# Mutating a minibinder against a DUF1273 domain-containing protein

The starting design was a 64-residue minibinder with three helices and a short strand, set against a DUF1273 domain-containing protein from Eubacteriales.

Target: MNQYACAITGHRPTRFCFGYNEEDPLCQKLKECLLEQFRILHDEKFVRTFFVGGALGVDMWAGEQLLTLRAQTGYEDIKIIVVVPFIGYDSKWPDQSKHRLKKLIQNANDSIVISHSADVSSYKKKELLYGRSCRVHHRCV

Starting binder: MSLEGLSREELRARYRNGFYIAQDPRDAEVVAERLMEDLDIELDEESRAEFVAAVARALRRAQQ

Here is the predicted structure of the unmutated complex.
């Protein structure tokens, strides 16, 4: 069976005018747009497997929207794979954010840890410089 | 200001800076590269190969 996969990319919260305020109507609209795009990918492009990063912002929102979509009739075949940079990635996050990541991973079909290396110098340097955003300027409309 | 007062063009402009959904077919190397870009991670050759293999295994399990 031909099934396709999709890797989700997107900004951290600080790249949006609303920041961490998810009650903002623009953030709510962004989440609705994510859900609609996943529905289109599923129905029109036959995407069944979605890889999402474990970062806050679009990654987390996308993962949560995918959980919502998978619960709907006709979308139960969606597979969600959460990808985190390293063990303890969320160690300094507020407890609410840690719980979100834990819940996302628990409800996902699979999870992957990218780096097992103890050499974090290059990794931490990139995290500090780009940890809140790595974006492509194409977007859901 | 209400979102209901914004035109479609204004909404698109706000989303223009917002997010990207990358679609990769079943190629584990392409999927892995996109995820490394998203998470701002560079790996040495051995670690990269290990991650590509993990993505490939996850793709195979998802098809079962």

The binder's strand and the adjoining loop made backbone hydrogen bonds with target Ala5, Ala7 and Thr9. Its second and third helices covered a hydrophobic patch around target Phe51, Val83, Ile112 and Ile114.

All structures and binding effects here were computed, not measured. Mutations are always in the binder, and each design was built on the running best and compared with it.

## L3F/V31M

Binder Leu3 rested on target Leu26, and binder Val31 on target Phe51. With L3F/V31M, predicted affinity held about steady, so neither mutation was kept. The pose shifted, Phe3 only grazed target Leu26, and Met31 lay across target Ala5, Cys6 and Ala7. The longer methionine probably traded one packing site for another.

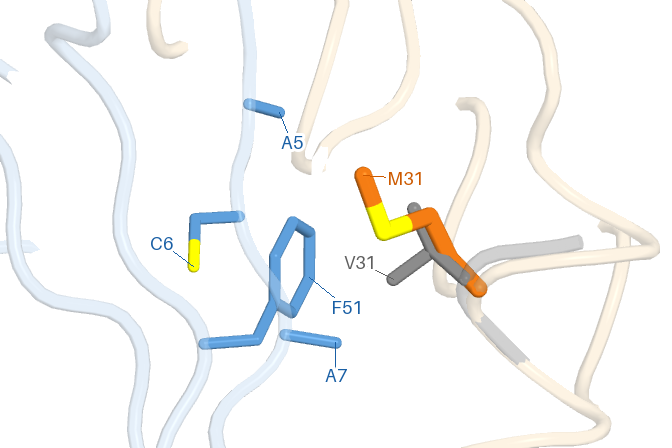
V31M near target Ala5, Cys6, Ala7 and Phe51, with the old side chain gray, the new one orange and target residues blue. Only one of the repeated predictions is pictured each time, with dashes for its possible hydrogen bonds; some don't hold up in repeat predictions, and the text doesn't count them.

## L39I/L59I

Binder Leu39 contacted target Val83 and Pro85, while binder Leu59 touched target Phe51. L39I/L59I seemed to hurt modelled binding and was dropped. Ile59 kept its partner, Ile39 exchanged target Val83 for Ile114, and binder Asp38 lost a hydrogen bond to target Gly10. Beta-branched isoleucine may have suited these helical positions less well.

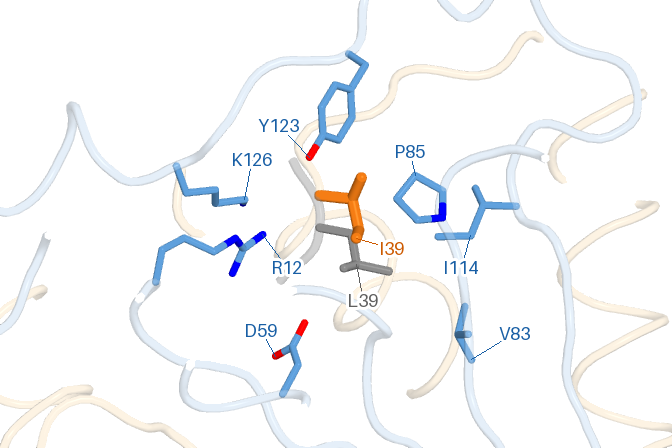
L39I with target Val83, Pro85 and Ile114.

## R16E/A58R

Binder Arg16 lay against the like-charged target Arg139, and binder Ala58 touched target Phe51 and Ile81. After R16E/A58R, predicted affinity was higher, and this became the running best. In a shifted pose, Arg58 kept alanine's partners and added packing on target Ile112, a salt bridge to Asp110 and a hydrogen bond to the Ser111 backbone. Arginine's greasy stem and charged tip plausibly suited this edge of the patch. Glu16 made little contact, though removing the repulsion may also have helped.

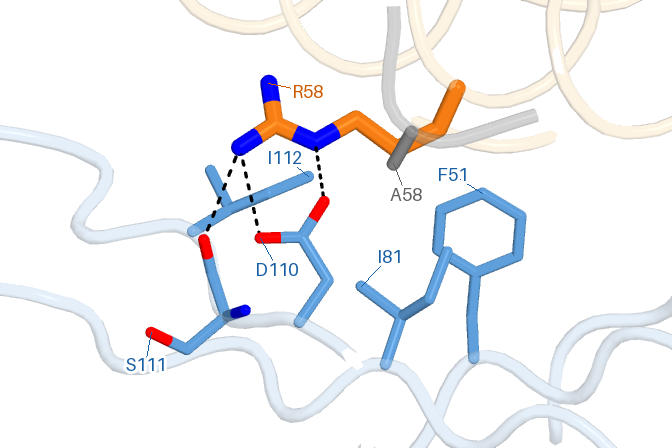
A58R with target Phe51, Ile81, Asp110, Ser111 and Ile112.

## D38N/L39M

Binder Asp38 sat near the like-charged target Asp59, and binder Leu39 covered target Gly53, Val83 and Pro85. Placed in the running best, D38N/L39M shifted computed binding unfavorably and was discarded. Asn38 hydrogen-bonded to target Asp59, Gly10 and Arg12, which looked helpful. Met39 swapped target Gly53 for Ile114, and binder Leu35 left target Ala7. These contacts did not clearly explain the decline.

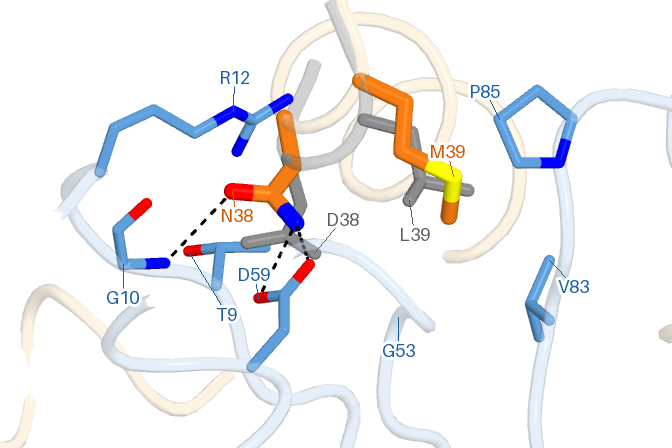
D38N/L39M with target Gly10, Arg12, Asp59, Val83 and Pro85.

## E37L/V55E

Binder Glu37 skimmed target Gly10, His11 and Lys126, while binder Val55 sat on target Phe51. The predicted consequence of E37L/V55E was greatly weakened binding, and the pair was rejected. No reliable pose emerged. Burying a carboxylate against an aromatic ring was a likely cost, although E37L could have contributed.

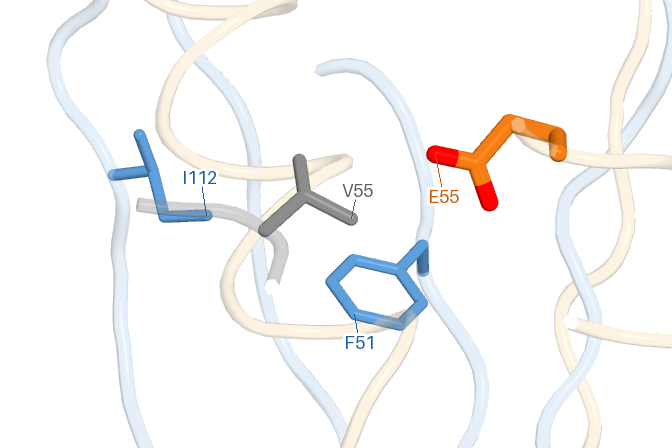
V55E laid onto the running best's pose, with target Phe51 and Ile112.

## F19Q/F51I

Binder Phe19 nestled among target Ile8, Gln37, Phe38 and Leu41, and binder Phe51 covered target Val83, Ile112 and Ile114. With F19Q/F51I, modelled recognition deteriorated sharply, so the running best stood. The complex could not be placed with confidence. Replacing one ring with a polar group and the other with a smaller side chain presumably undermined two hydrophobic anchors.

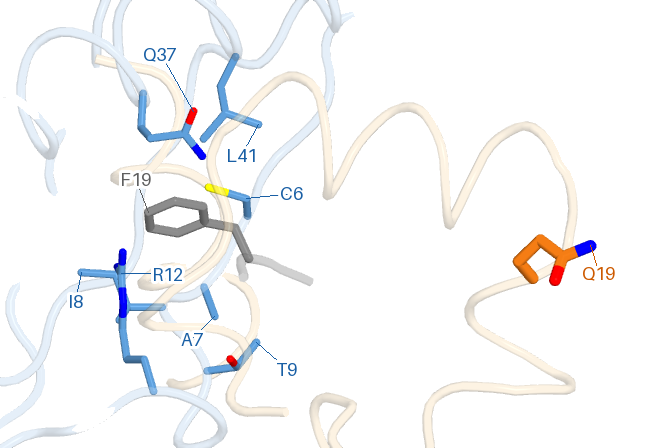
F19Q superimposed on the running best's pose, with target Ile8, Gln37 and Leu41.

## Y15S/R58A

Binder Tyr15 touched target Gln37, and binder Arg58 spanned target Phe51, Ile81, Asp110, Ser111 and Ile112. When the binder carried Y15S/R58A, its expected affinity fell, and neither mutation stayed. Ser15 had no lasting contact, and Ala58 retained only target Phe51. That fitted a useful role for the arginine, though losing tyrosine confounded the comparison.

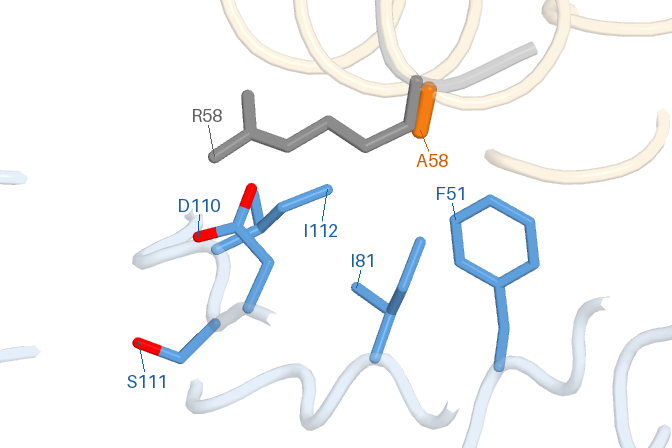
R58A with target Phe51, Ile81, Asp110 and Ile112.

## L39S/D40Y

Binder Leu39 lay on target Gly53, Val83 and Pro85, and binder Asp40 on target Lys126. L39S/D40Y seemed roughly binding-neutral in the prediction and was not adopted. The pose moved, and Ser39 kept only target Pro85. Tyr40 packed against target Tyr123 and made a backbone hydrogen bond with Lys124, perhaps offsetting the lost leucine packing.

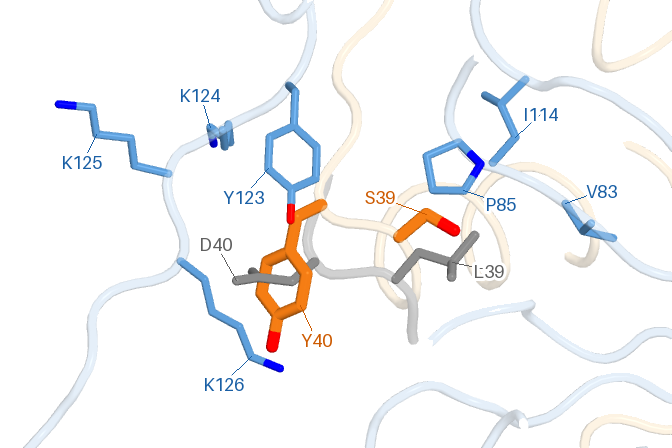
L39S/D40Y with target Val83, Pro85, Tyr123 and Lys124.

## I41N/R58E

Binder Ile41 fitted against target Pro85, Ile114 and Tyr123, while binder Arg58 paired with target Asp110. After I41N/R58E, predicted affinity was much lower, and both were dropped. There was no trustworthy pose. Asparagine would put a polar group on a hydrophobic surface, and glutamate would turn a salt bridge into repulsion. Either could have been responsible.

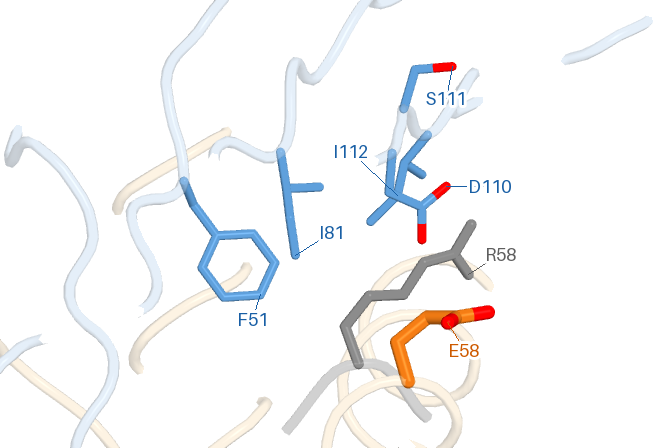
R58E laid onto the running best's pose, with target Phe51, Asp110 and Ile112.

## R14L/L35A

Binder Arg14 hydrogen-bonded to target His138, and binder Leu35 contacted target Ala7, Phe51 and Val83. R14L/L35A shifted computed binding very unfavorably and was set aside. In the altered pose, Leu14 had no persistent partner and Ala35 merely brushed target Thr9. Alanine probably left a gap in the central packing, on top of the lost hydrogen bond.

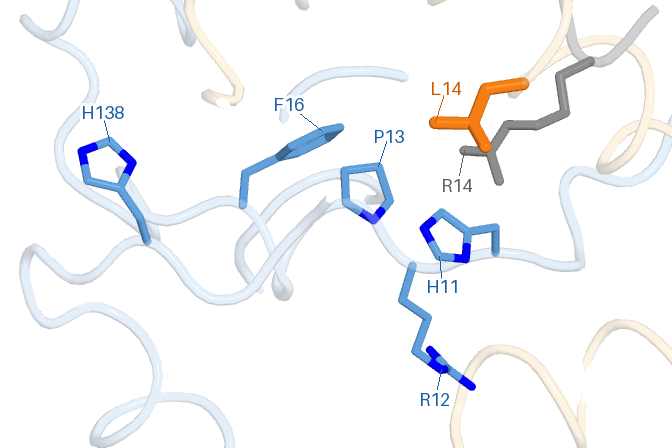
R14L with target His11, Arg12, Pro13 and His138.

## L6F/V31A

Binder Leu6 had no stable target contact, whereas binder Val31 touched target Phe51. The modelled consequence of L6F/V31A was severely weakened binding, so the pair was discarded. No dependable pose was found. Since methionine had been tolerated at 31, alanine may have been too small, but Phe6 could also have disturbed the binder's fold.

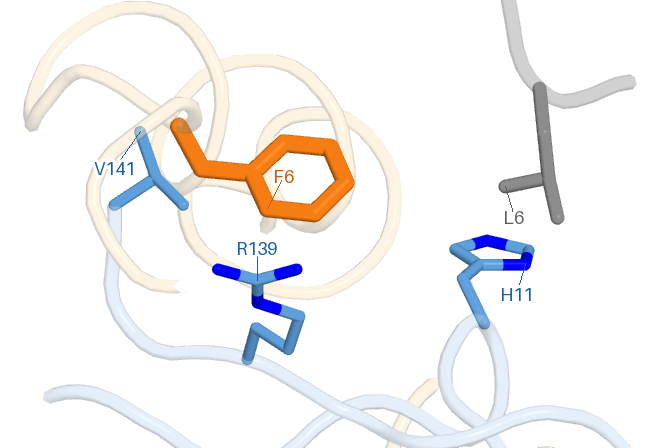
L6F superimposed on the running best's pose, with target His11, Arg139 and Val141.

## D38R/D40G

Binder Asp38 still faced target Asp59, and binder Asp40 touched target Lys126. With D38R/D40G, predicted recognition improved, giving a new running best. The pose shifted, and Arg38 formed a salt bridge with target Asp59, packed on Ile8 and Arg12, and hydrogen-bonded to the backbone of Thr9 and His11. Turning repulsion into attraction was the likeliest reason, although Gly40 also gained a backbone hydrogen bond with target Lys124.

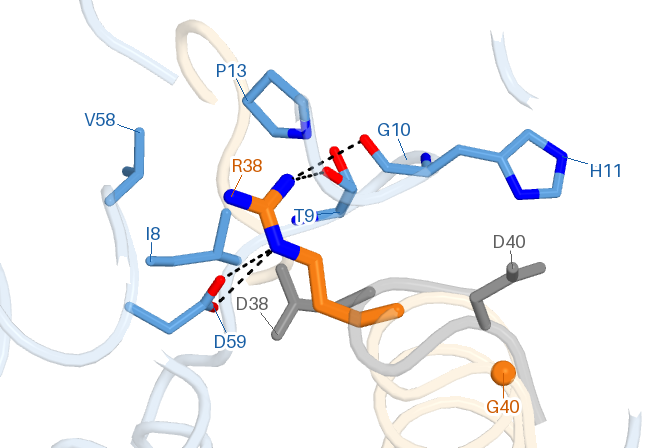
D38R/D40G with target Ile8, Thr9, His11 and Asp59.

## E4R/G40D

Binder Glu4 made no consistent target contact, and binder Gly40 had its backbone bond to target Lys124. When the binder carried E4R/G40D, its predicted affinity rose, and both mutations were carried forward. Arg4 also stayed clear of the target, while the restored Asp40 now formed a salt bridge with target Arg12. That pairing probably helped, though an indirect effect of Arg4 remained possible.

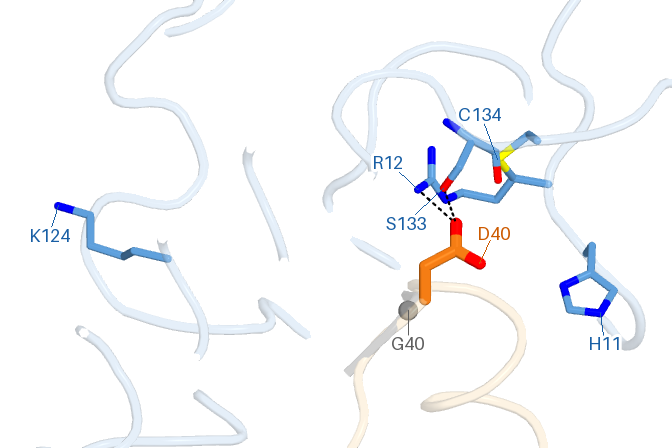
G40D with target His11, Arg12 and Lys124.

## E16Q/R34T

Binder Glu16 leaned on target Lys45, and binder Arg34 on target Thr9. E16Q/R34T appeared about neutral for computed binding and was not retained. Both contacts survived. Gln16 added a hydrogen bond to target Lys45, while binder Asn17 lost one to target Gln37. Neither original charge seemed essential.

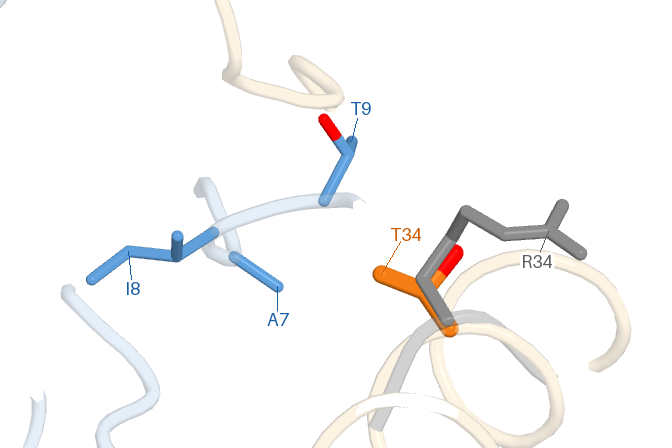
R34T with target Ala7, Ile8 and Thr9.

## Y20N/R38Q

Binder Tyr20 paired through its backbone with target Ala7, and binder Arg38 bridged to target Asp59 while gripping the loop from Thr9 to Arg12. After Y20N/R38Q, expected affinity was far lower, so the running best remained. The pose shifted, but Asn20 kept the backbone bond. Gln38 hydrogen-bonded to target Asp59, Gly10 and Arg12, yet could not form a salt bridge. The missing charge probably mattered, and asparagine may also have destabilized the strand.

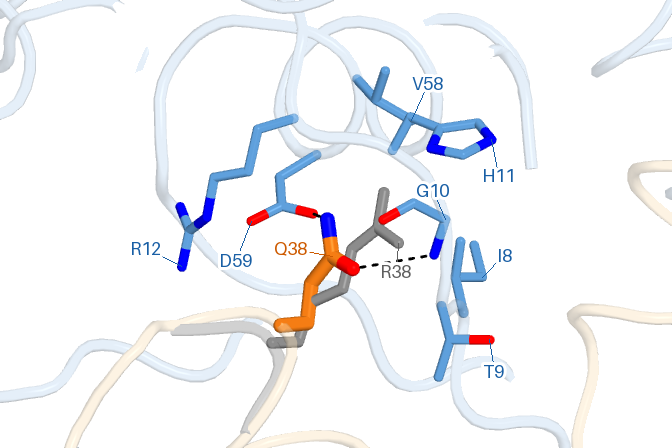
R38Q with target Thr9, Gly10, Arg12 and Asp59.

## E37A/L39M

Binder Glu37 rested against target His11, and binder Leu39 against target Gly53, Val83 and Pro85. E37A/L39M moved predicted binding unfavorably and was dropped. Ala37 hardly reached target His11, Met39 lost target Gly53, and binder Leu35 again left target Ala7. Both designs containing Met39 declined, suggesting a poor fit, though it was never tested alone.

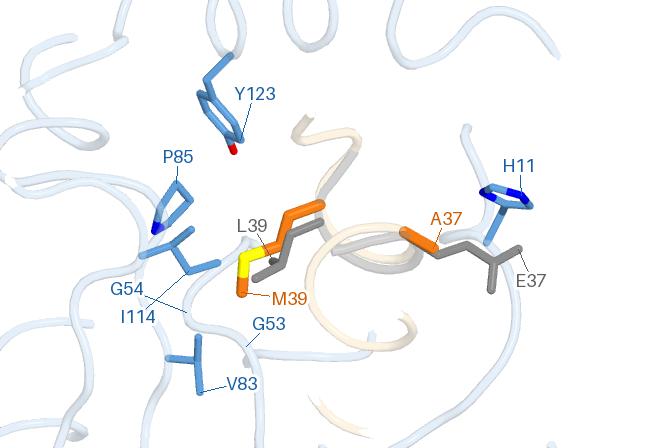
E37A/L39M with target His11, Gly53, Val83 and Pro85.

## What this target wants

The best design came from the E4R/G40D step and differed from the start by E4R/R16E/D38R/A58R. Its predicted binding was far better than the start's, with a confidently modelled interface.

Final binder: MSLRGLSREELRARYENGFYIAQDPRDAEVVAERLMERLDIELDEESRAEFVAAVARRLRRAQQ

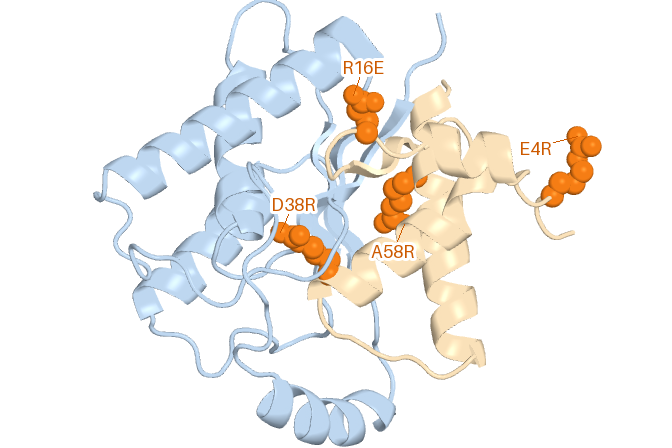
The final complex, with the target pale blue, the binder pale orange and side chains that differ from the start as orange spheres.

The predictions favored a binder strand paired with the target backbone from Ala5 to Thr9, supported by hydrophobic side chains. Binder Phe19 sat against target Phe38 and Leu41, while binder Val31, Leu35, Ile41, Phe51 and Val55 covered the surface from target Phe51 to Tyr123. Leucine was the safest choice at binder 39, though serine was tolerated alongside Tyr40.

Around that core, the models preferred complementary charges: arginine at binder 38 for target Asp59, arginine at 58 for target Asp110, and aspartate at 40 for target Arg12. Binder positions 16 and 34 accepted neutral polar residues.

Because mutations came in pairs, individual contributions remained inferences. The predictions argued against shrinking the hydrophobic anchors or making them polar, replacing either arginine with a neutral residue, and placing acids opposite target Asp59 or Asp110.